The target is a YqaH family protein from Bacillus.

Target sequence: MNQSVLNKICVIREDIPRVVILMKNIEFFMENLQKFYELGKFEEVTILAANIKTYSEELTRLNNKGRLYEIAKEMQSRDIKLSVVKRMIKERDN

Starting binder sequence: MEEEEVELIIDKKGSNKLAKRLKKRLKKKIGKNPPAEVDEDGENLTVRLDIDELSKLLEKIWKEVKEEEEEEEE

Structure prediction before any mutation:
């Protein structure tokens, strides 16, 4: 796992385990993507790119969540009364 | 299948200038843009928005609000 990337993003502590998993998976997919590309196996490249996209989108959301919480803390330190509440909408049929 | 919305809840009490400017810019930007839900009552201003969009919006607005405060100080 690449620790320098973890230091460059802002993630709340509870999300760190998920972020580590996503990063490891993305790194794995990128390595295999390069190999399949060099072999001319472009259908496999397409599948790996789709996986990278999906995991990268979640990683982006976790990073934005961390940045949002950091900004909220700064606002609170300036005596702005606010809170950030996570809401999960669960619809998982498929 | 996962959709993460966040609620930003700003208390209307504690009326410092930063809070007033923040609320004003939030209402203005949201009223011109996207599928954000805004609820306002006598106690709170609540903004519900996708986490990516809220993070971008709030980062931009907060920077502007802080710059305004600095320019108004001597």
């Amino acid at each position: 796992m690449n620790q320098s990337v973890l230091n460059k993003i802002c993630v709340i502590r509870e999300d760190i385990p998920r972020v580590v998993i996503l990063m490891k998976n993305i790194e794995f997919f990128m390595e295999n993507l390069q190999k399949f590309y060099e072999l001319g196996k472009f259908e496999e490249v397409t599948i790996l790119a789709a996986n990278i996209k999906t995991y990268s989108e979640e990683l982006t959301r976790l990073n934005n969540k961390g940045r949002l919480y950091e900004i909220a803390k700064e606002m609170q330190s300036r005596d702005i009364k606010l809170s950030v509440v996570k809401r999960m909408i669960k619809e998982r049929d498929n | 299948m996962e959709e993460e919305e966040v609620e930003l809840i700003i208390d209307k009490k504690g009326s410092n200038k930063l809070a007033k400017r923040l609320k004003k810019r939030l209402k203005k930007k949201i009223g011109k843009n996207p599928p954000a839900e805004v609820d306002e009552d006598g106690e709170n201003l609540t903004v519900r928005l996708d986490i990516d969009e809220l993070s971008k919006l709030l980062e931009k607005i907060w920077k502007e609000v802080k710059e305004e405060e600095e320019e108004e100080e001597e």

Every structure and binding outcome described here is a computational prediction rather than a measurement.

## Mutant 1: L8N/I9F/L54Y

In the starting binder, L8 grazes target L82–V84, I9 forms a backbone hydrogen bond with target S83, and L54, in the second helix, rests against target L68. The mutant is predicted to bind far more weakly. No reliable bound arrangement emerges, so the responsible substitution cannot be identified, and the starting design remains the running best.

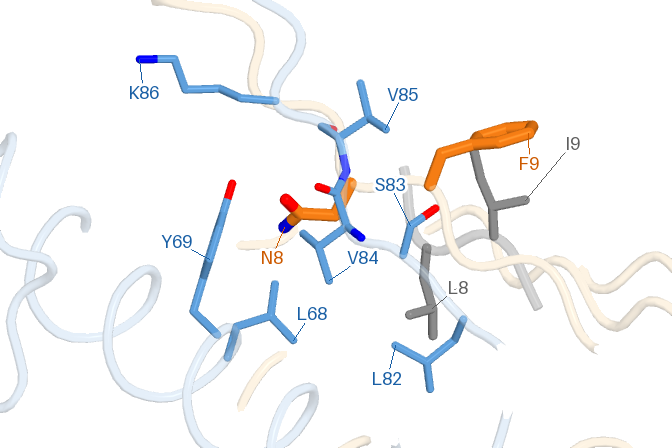
L8N and I9F, overlaid on the earlier pose near target L82–K86, with old side chains gray, new ones orange and target residues blue. These views use one predicted model apiece and draw its polar contacts as dashes; some don't hold up in repeat predictions, and the text doesn't count them.

## Mutant 2: E7R

Binder E7, in the first strand, pairs through its backbone with target V85. With arginine here, predicted affinity falls, and the substitution is dropped. The strand slips by two residues: R7 now pairs with target S83, and binder E5 with target V85. Repulsion between the new positive charge and nearby target R87 may favor this shift.

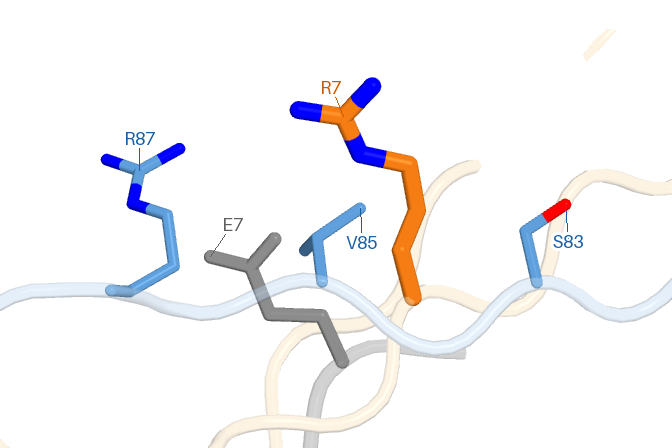
E7R with target S83, V85 and R87.

## Mutant 3: D52N

Binder D52, in the second helix, lies against target R61, forms a salt bridge with it and hydrogen-bonds to target N64. The substitution is predicted to improve binding, giving a new running best. Asparagine keeps the packing and the hydrogen bond without the salt bridge, while binder E5 gains contact with target I89. The charge thus seems dispensable, perhaps because a neutral amide costs less to withdraw from water.

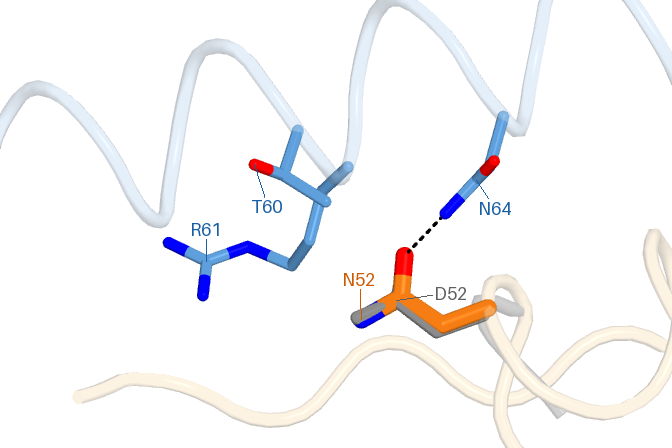
D52N with target T60, R61 and N64.

## Mutant 4: V6M/L58A/E59A

Binder V6 only brushes target L68 and V84–K86. In the second helix, L58 contacts target L68, I71 and M75, and E59 contacts target I71. This mutant is predicted to bind more tightly and becomes the running best. M6 reaches target Y69, V85 and K86, binder E7 and I9 settle against target V85, and both alanines make only slight contact. The longer, flexible methionine may fill space that valine leaves open, although its effect cannot be separated from that of the alanines.

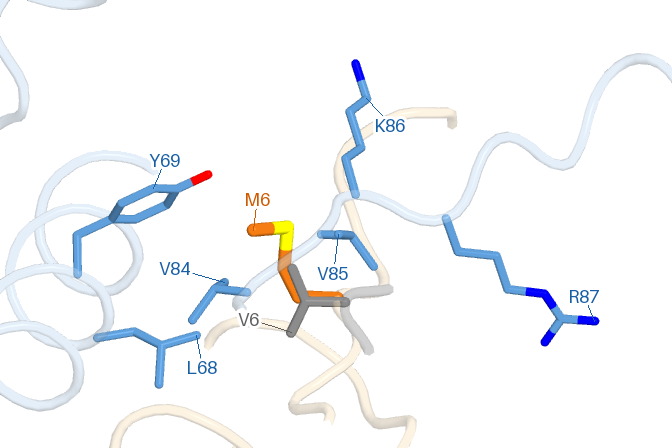
V6M with target L68, Y69 and V84–R87.

## Mutant 5: I10V

Binder I10, in the first strand, lightly touches target I80, K81 and L82. Shortening it is predicted to impair binding, so isoleucine stays. V10 no longer reaches target I80, and binder E7 loses its packing against target V85. The extra methyl group may help seat the strand, though such faint contacts explain the result only partly.

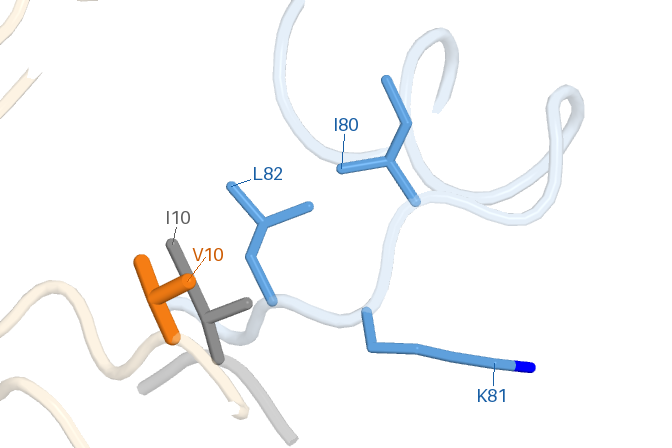
I10V with target I80, K81 and L82.

## Mutant 6: M1S/E2N/E64R

Binder M1 and the helical E64 make no lasting contact with the target, and E2 skims target R87. Predicted affinity falls, and the set is discarded. S1 and N2 merely graze target I89 and M88, respectively, while R64 stays clear. Elsewhere, binder M6 and E7 lose packing against target V85, and binder N16 loses its hydrogen bond to target R78. These indirect losses may matter, but cannot be traced to one substitution.

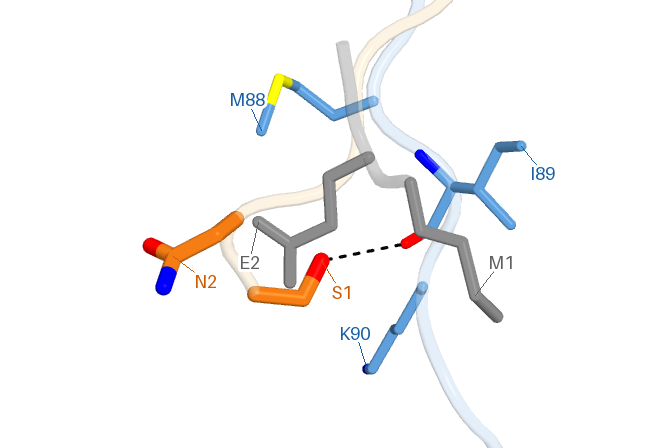
E2N and M1S near target M88, I89 and K90, with the old binder overlaid on the new pose.

## Mutant 7: M1S/E7D/S55Y

Binder M1 is free of the target, E7 pairs with target V85 and leans on V85 and R87, and S55 touches target N64 and hydrogen-bonds to its backbone. Predicted binding is essentially unchanged, so the running best stands. Y55 trades that hydrogen bond for contact across target N64, R67, L68 and I71. D7 retains the pairing and forms a salt bridge to target R87, while binder E37 loses its own. Gains and losses may cancel.

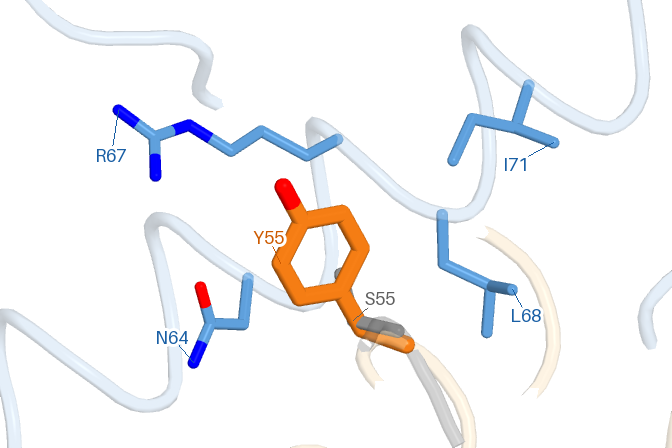
S55Y with target N64, R67, L68 and I71.

## Mutant 8: N16L

Binder N16, in the loop before the first helix, hydrogen-bonds to the backbone of target R78 and D79. Leucine is predicted to impair binding severely and is not kept. L16 has no stable contact with the target, and binder L18 comes away from target R78. Since a leucine side chain cannot form hydrogen bonds, the substitution probably removes an anchor for this end of the interface.

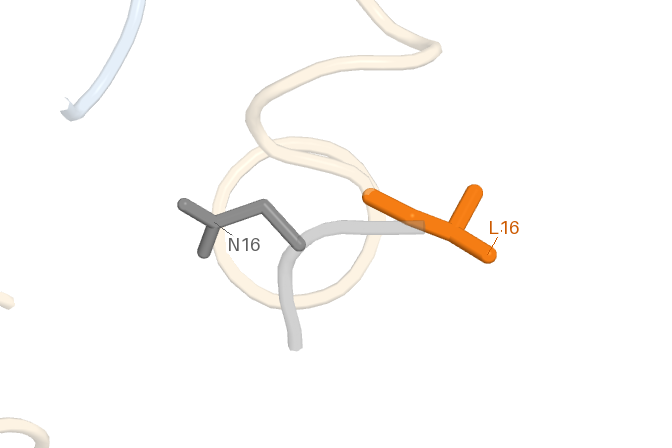
N16L, with the old binder overlaid on the new pose and no target residue near enough to draw.

## Mutant 9: E5I/E7D/E53L

Binder E5 engages target R87 through backbone pairing, packing and a salt bridge. E7 pairs with target V85 and touches V85 and R87, while the helical E53 is out of contact. Predicted affinity holds about level, and nothing is carried forward. I5 and D7 preserve the pairing, I5 leans on target I89, and L53 stays clear. Strand pairing appears to matter more here than the lost salt bridge.

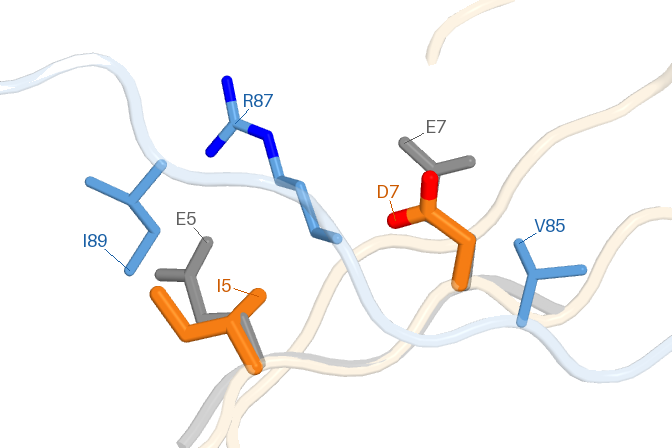
E7D and E5I with target V85, R87 and I89.

## Mutant 10: M1S/E2N/S55Y

Binder M1 again starts without contact, E2 skims target R87, and S55 touches and hydrogen-bonds to target N64. The combination is predicted to bind more tightly and becomes the running best. Y55 spreads over target N64, R67, L68 and I71, a largely nonpolar surface suited to an aromatic ring. N2 meets target I89, and binder M6 adds contact with target K65. Because mutant 7 also carries tyrosine and mutant 6 both terminal substitutions, the benefit may depend on the combination.

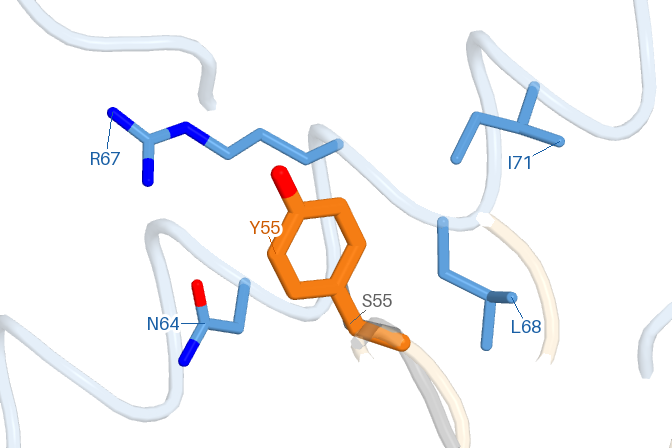
S55Y with target N64, R67, L68 and I71.

## Mutant 11: K23R

Binder K23, in the first helix, has no persistent contact with the target. The substitution leaves predicted binding much as it was and is not adopted. R23 is also out of contact and conserves the charge, which probably explains the indifference. Binder N2 loses touch with target I89 at no evident cost.

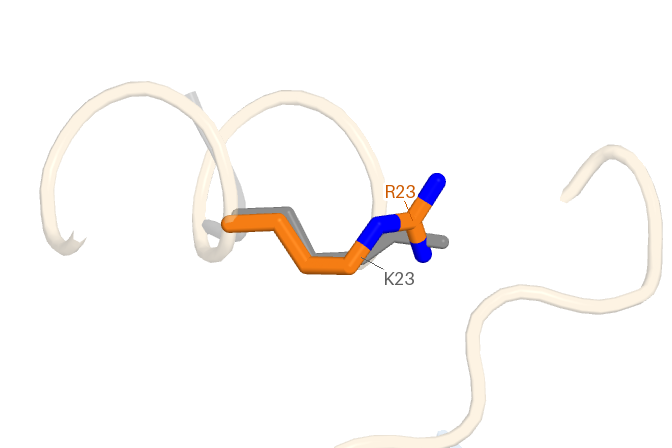
K23R, with no target residue near enough to draw.

## Mutant 12: E7D/R25F/E70A

Binder E7 pairs with target V85 and touches V85 and R87, whereas R25 and E70, in the first and second helices, lie off the interface. Predicted affinity falls sharply, and the running best is retained. D7 keeps the pairing, and F25 and A70 remain out of contact, yet binder N16 and L18 both release target R78. The helical substitutions might disturb the binder's fold or placement, but their own contacts offer no explanation.

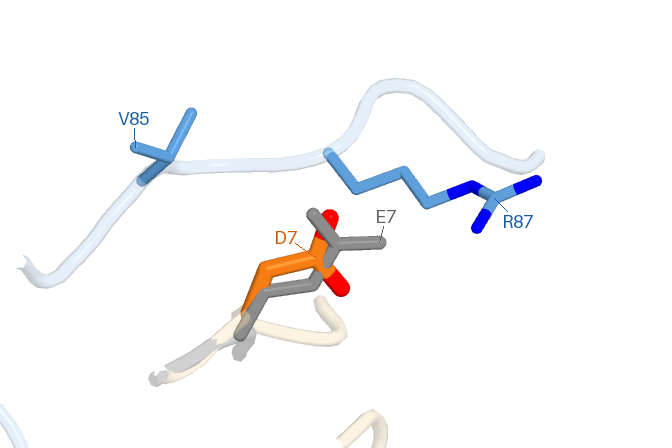
E7D with target V85 and R87.

## Mutant 13: E7D

Here only binder E7, paired with target V85 and touching V85 and R87, is replaced. The mutant is predicted to bind about as tightly as the running best, which keeps glutamate. D7 still pairs with and rests against target V85. Either acidic residue seems acceptable, suggesting that the loss in mutant 12 involves R25F, E70A or both.

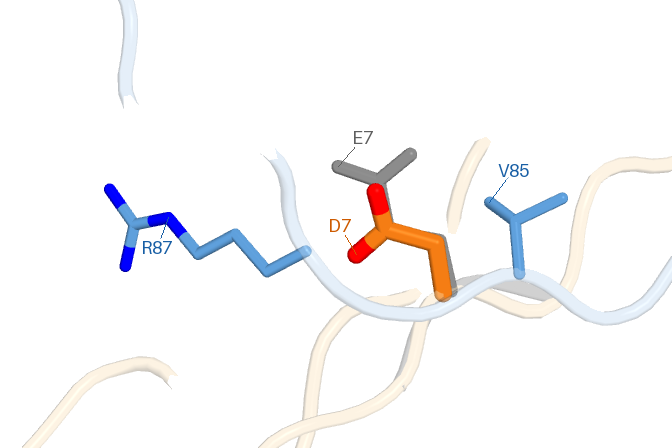
E7D with target V85 and R87.

## Mutant 14: I9R/D11L/R48Q

Binder I9 pairs with target S83 and contacts V85, while D11 pairs with and lies against target K81. Binder R48, in the third strand, sits against the like-charged target R87. The set is predicted to impair binding and is abandoned. R9 now pairs with target K81, L11 touches target D79 and K81 without pairing, and Q48 only brushes target R87 and I89. As in mutant 2, the strand has slipped, which may outweigh any relief of charge repulsion.

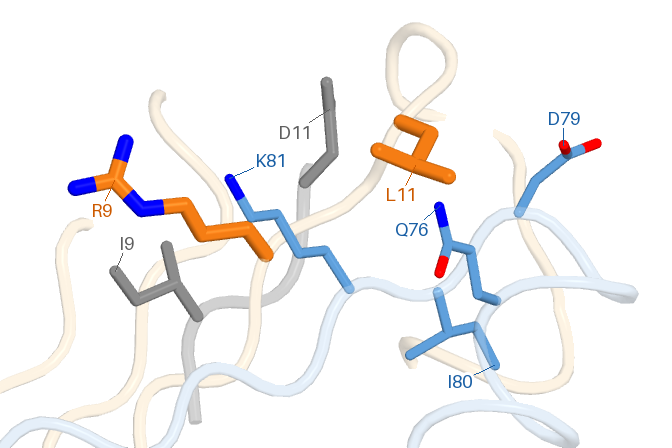
I9R and D11L near target Q76 and D79–K81, with the old binder overlaid on the new pose.

## Mutant 15: N16S/I51V/E68A

Binder N16 hydrogen-bonds to the backbone of target R78. In the second helix, I51 contacts target R61, N64 and K65, and E68 makes no contact. This mutant is predicted to bind much more weakly and is set aside. S16 fails to engage, V51 loses target N64, and binder L18 and A19 leave target R78 and I80, respectively. Serine may be too short to replace asparagine, consistent with mutant 8, although the other substitutions could contribute.

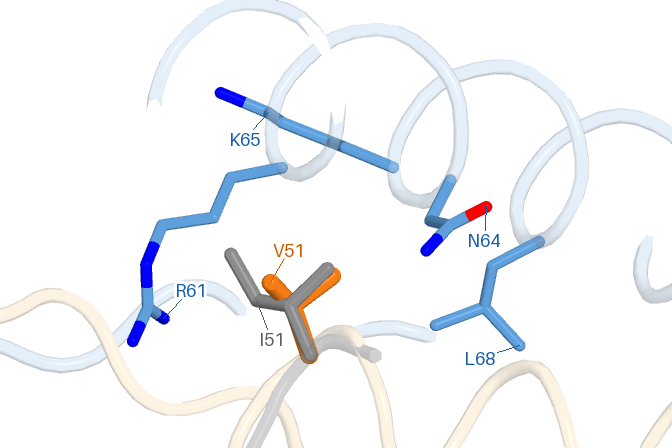
I51V with target R61, N64, K65 and L68.

## Mutant 16: E3N/L18M/P35D

Binder E3 grazes target I89, L18 in the first helix contacts target R78 and I80, and P35 lies in a loop off the interface. Predicted affinity shows no clear change, so the running best stays. N3 remains peripheral, D35 makes no contact, and M18 keeps target R78 but loses I80. A new salt bridge between binder E4 and target K86 may compensate.

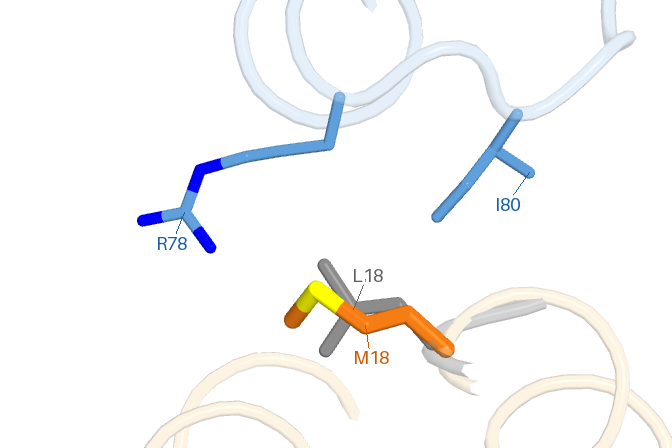
L18M with target R78 and I80.

## The final design and the target's preferences

The best design overall is mutant 10, which carries M1S/E2N/V6M/D52N/S55Y/L58A/E59A and is predicted to bind far more tightly than the starting binder.

Final binder sequence: SNEEEMELIIDKKGSNKLAKRLKKRLKKKIGKNPPAEVDEDGENLTVRLDINELYKLAAKIWKEVKEEEEEEEE

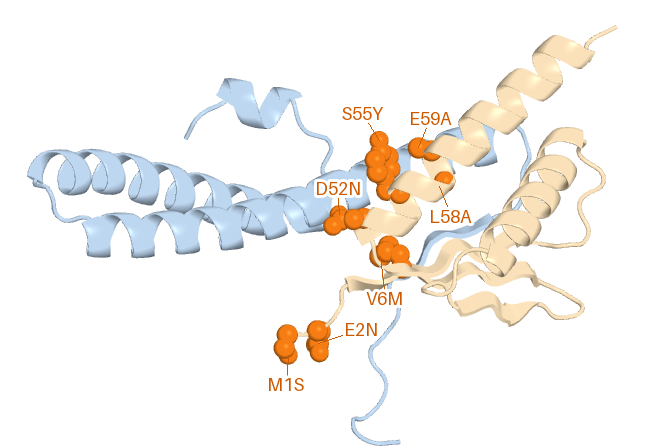
The final complex, with the target pale blue, the binder pale orange and side chains that differ from the start as orange spheres.

The predictions favor a binder strand held in register, with positions 5, 7, 9 and 11 pairing with target R87, V85, S83 and K81, respectively. Position 7 accepts either acidic residue, and position 10 prefers isoleucine to valine. Asparagine at binder position 16, bonded to the backbone of target R78, appears especially important.

Against the target's helical surface, the favored design has a neutral amide at position 52 and, as parts of successful combinations, methionine at 6, tyrosine at 55 and alanines at 58 and 59. Binder L18, A19 and L22 cover target I80, and binder W62 spans target I71 to I80. Binder K66 and E69 form salt bridges with target E74 and R78. Of these supporting residues, only L18 is varied, so their individual worth is uncertain.

The predictions disfavor arginine at position 7, replacement of N16 and combinations that shift the strand pairing. They also caution against assuming that a salt bridge must help, or that substitutions away from the interface are harmless.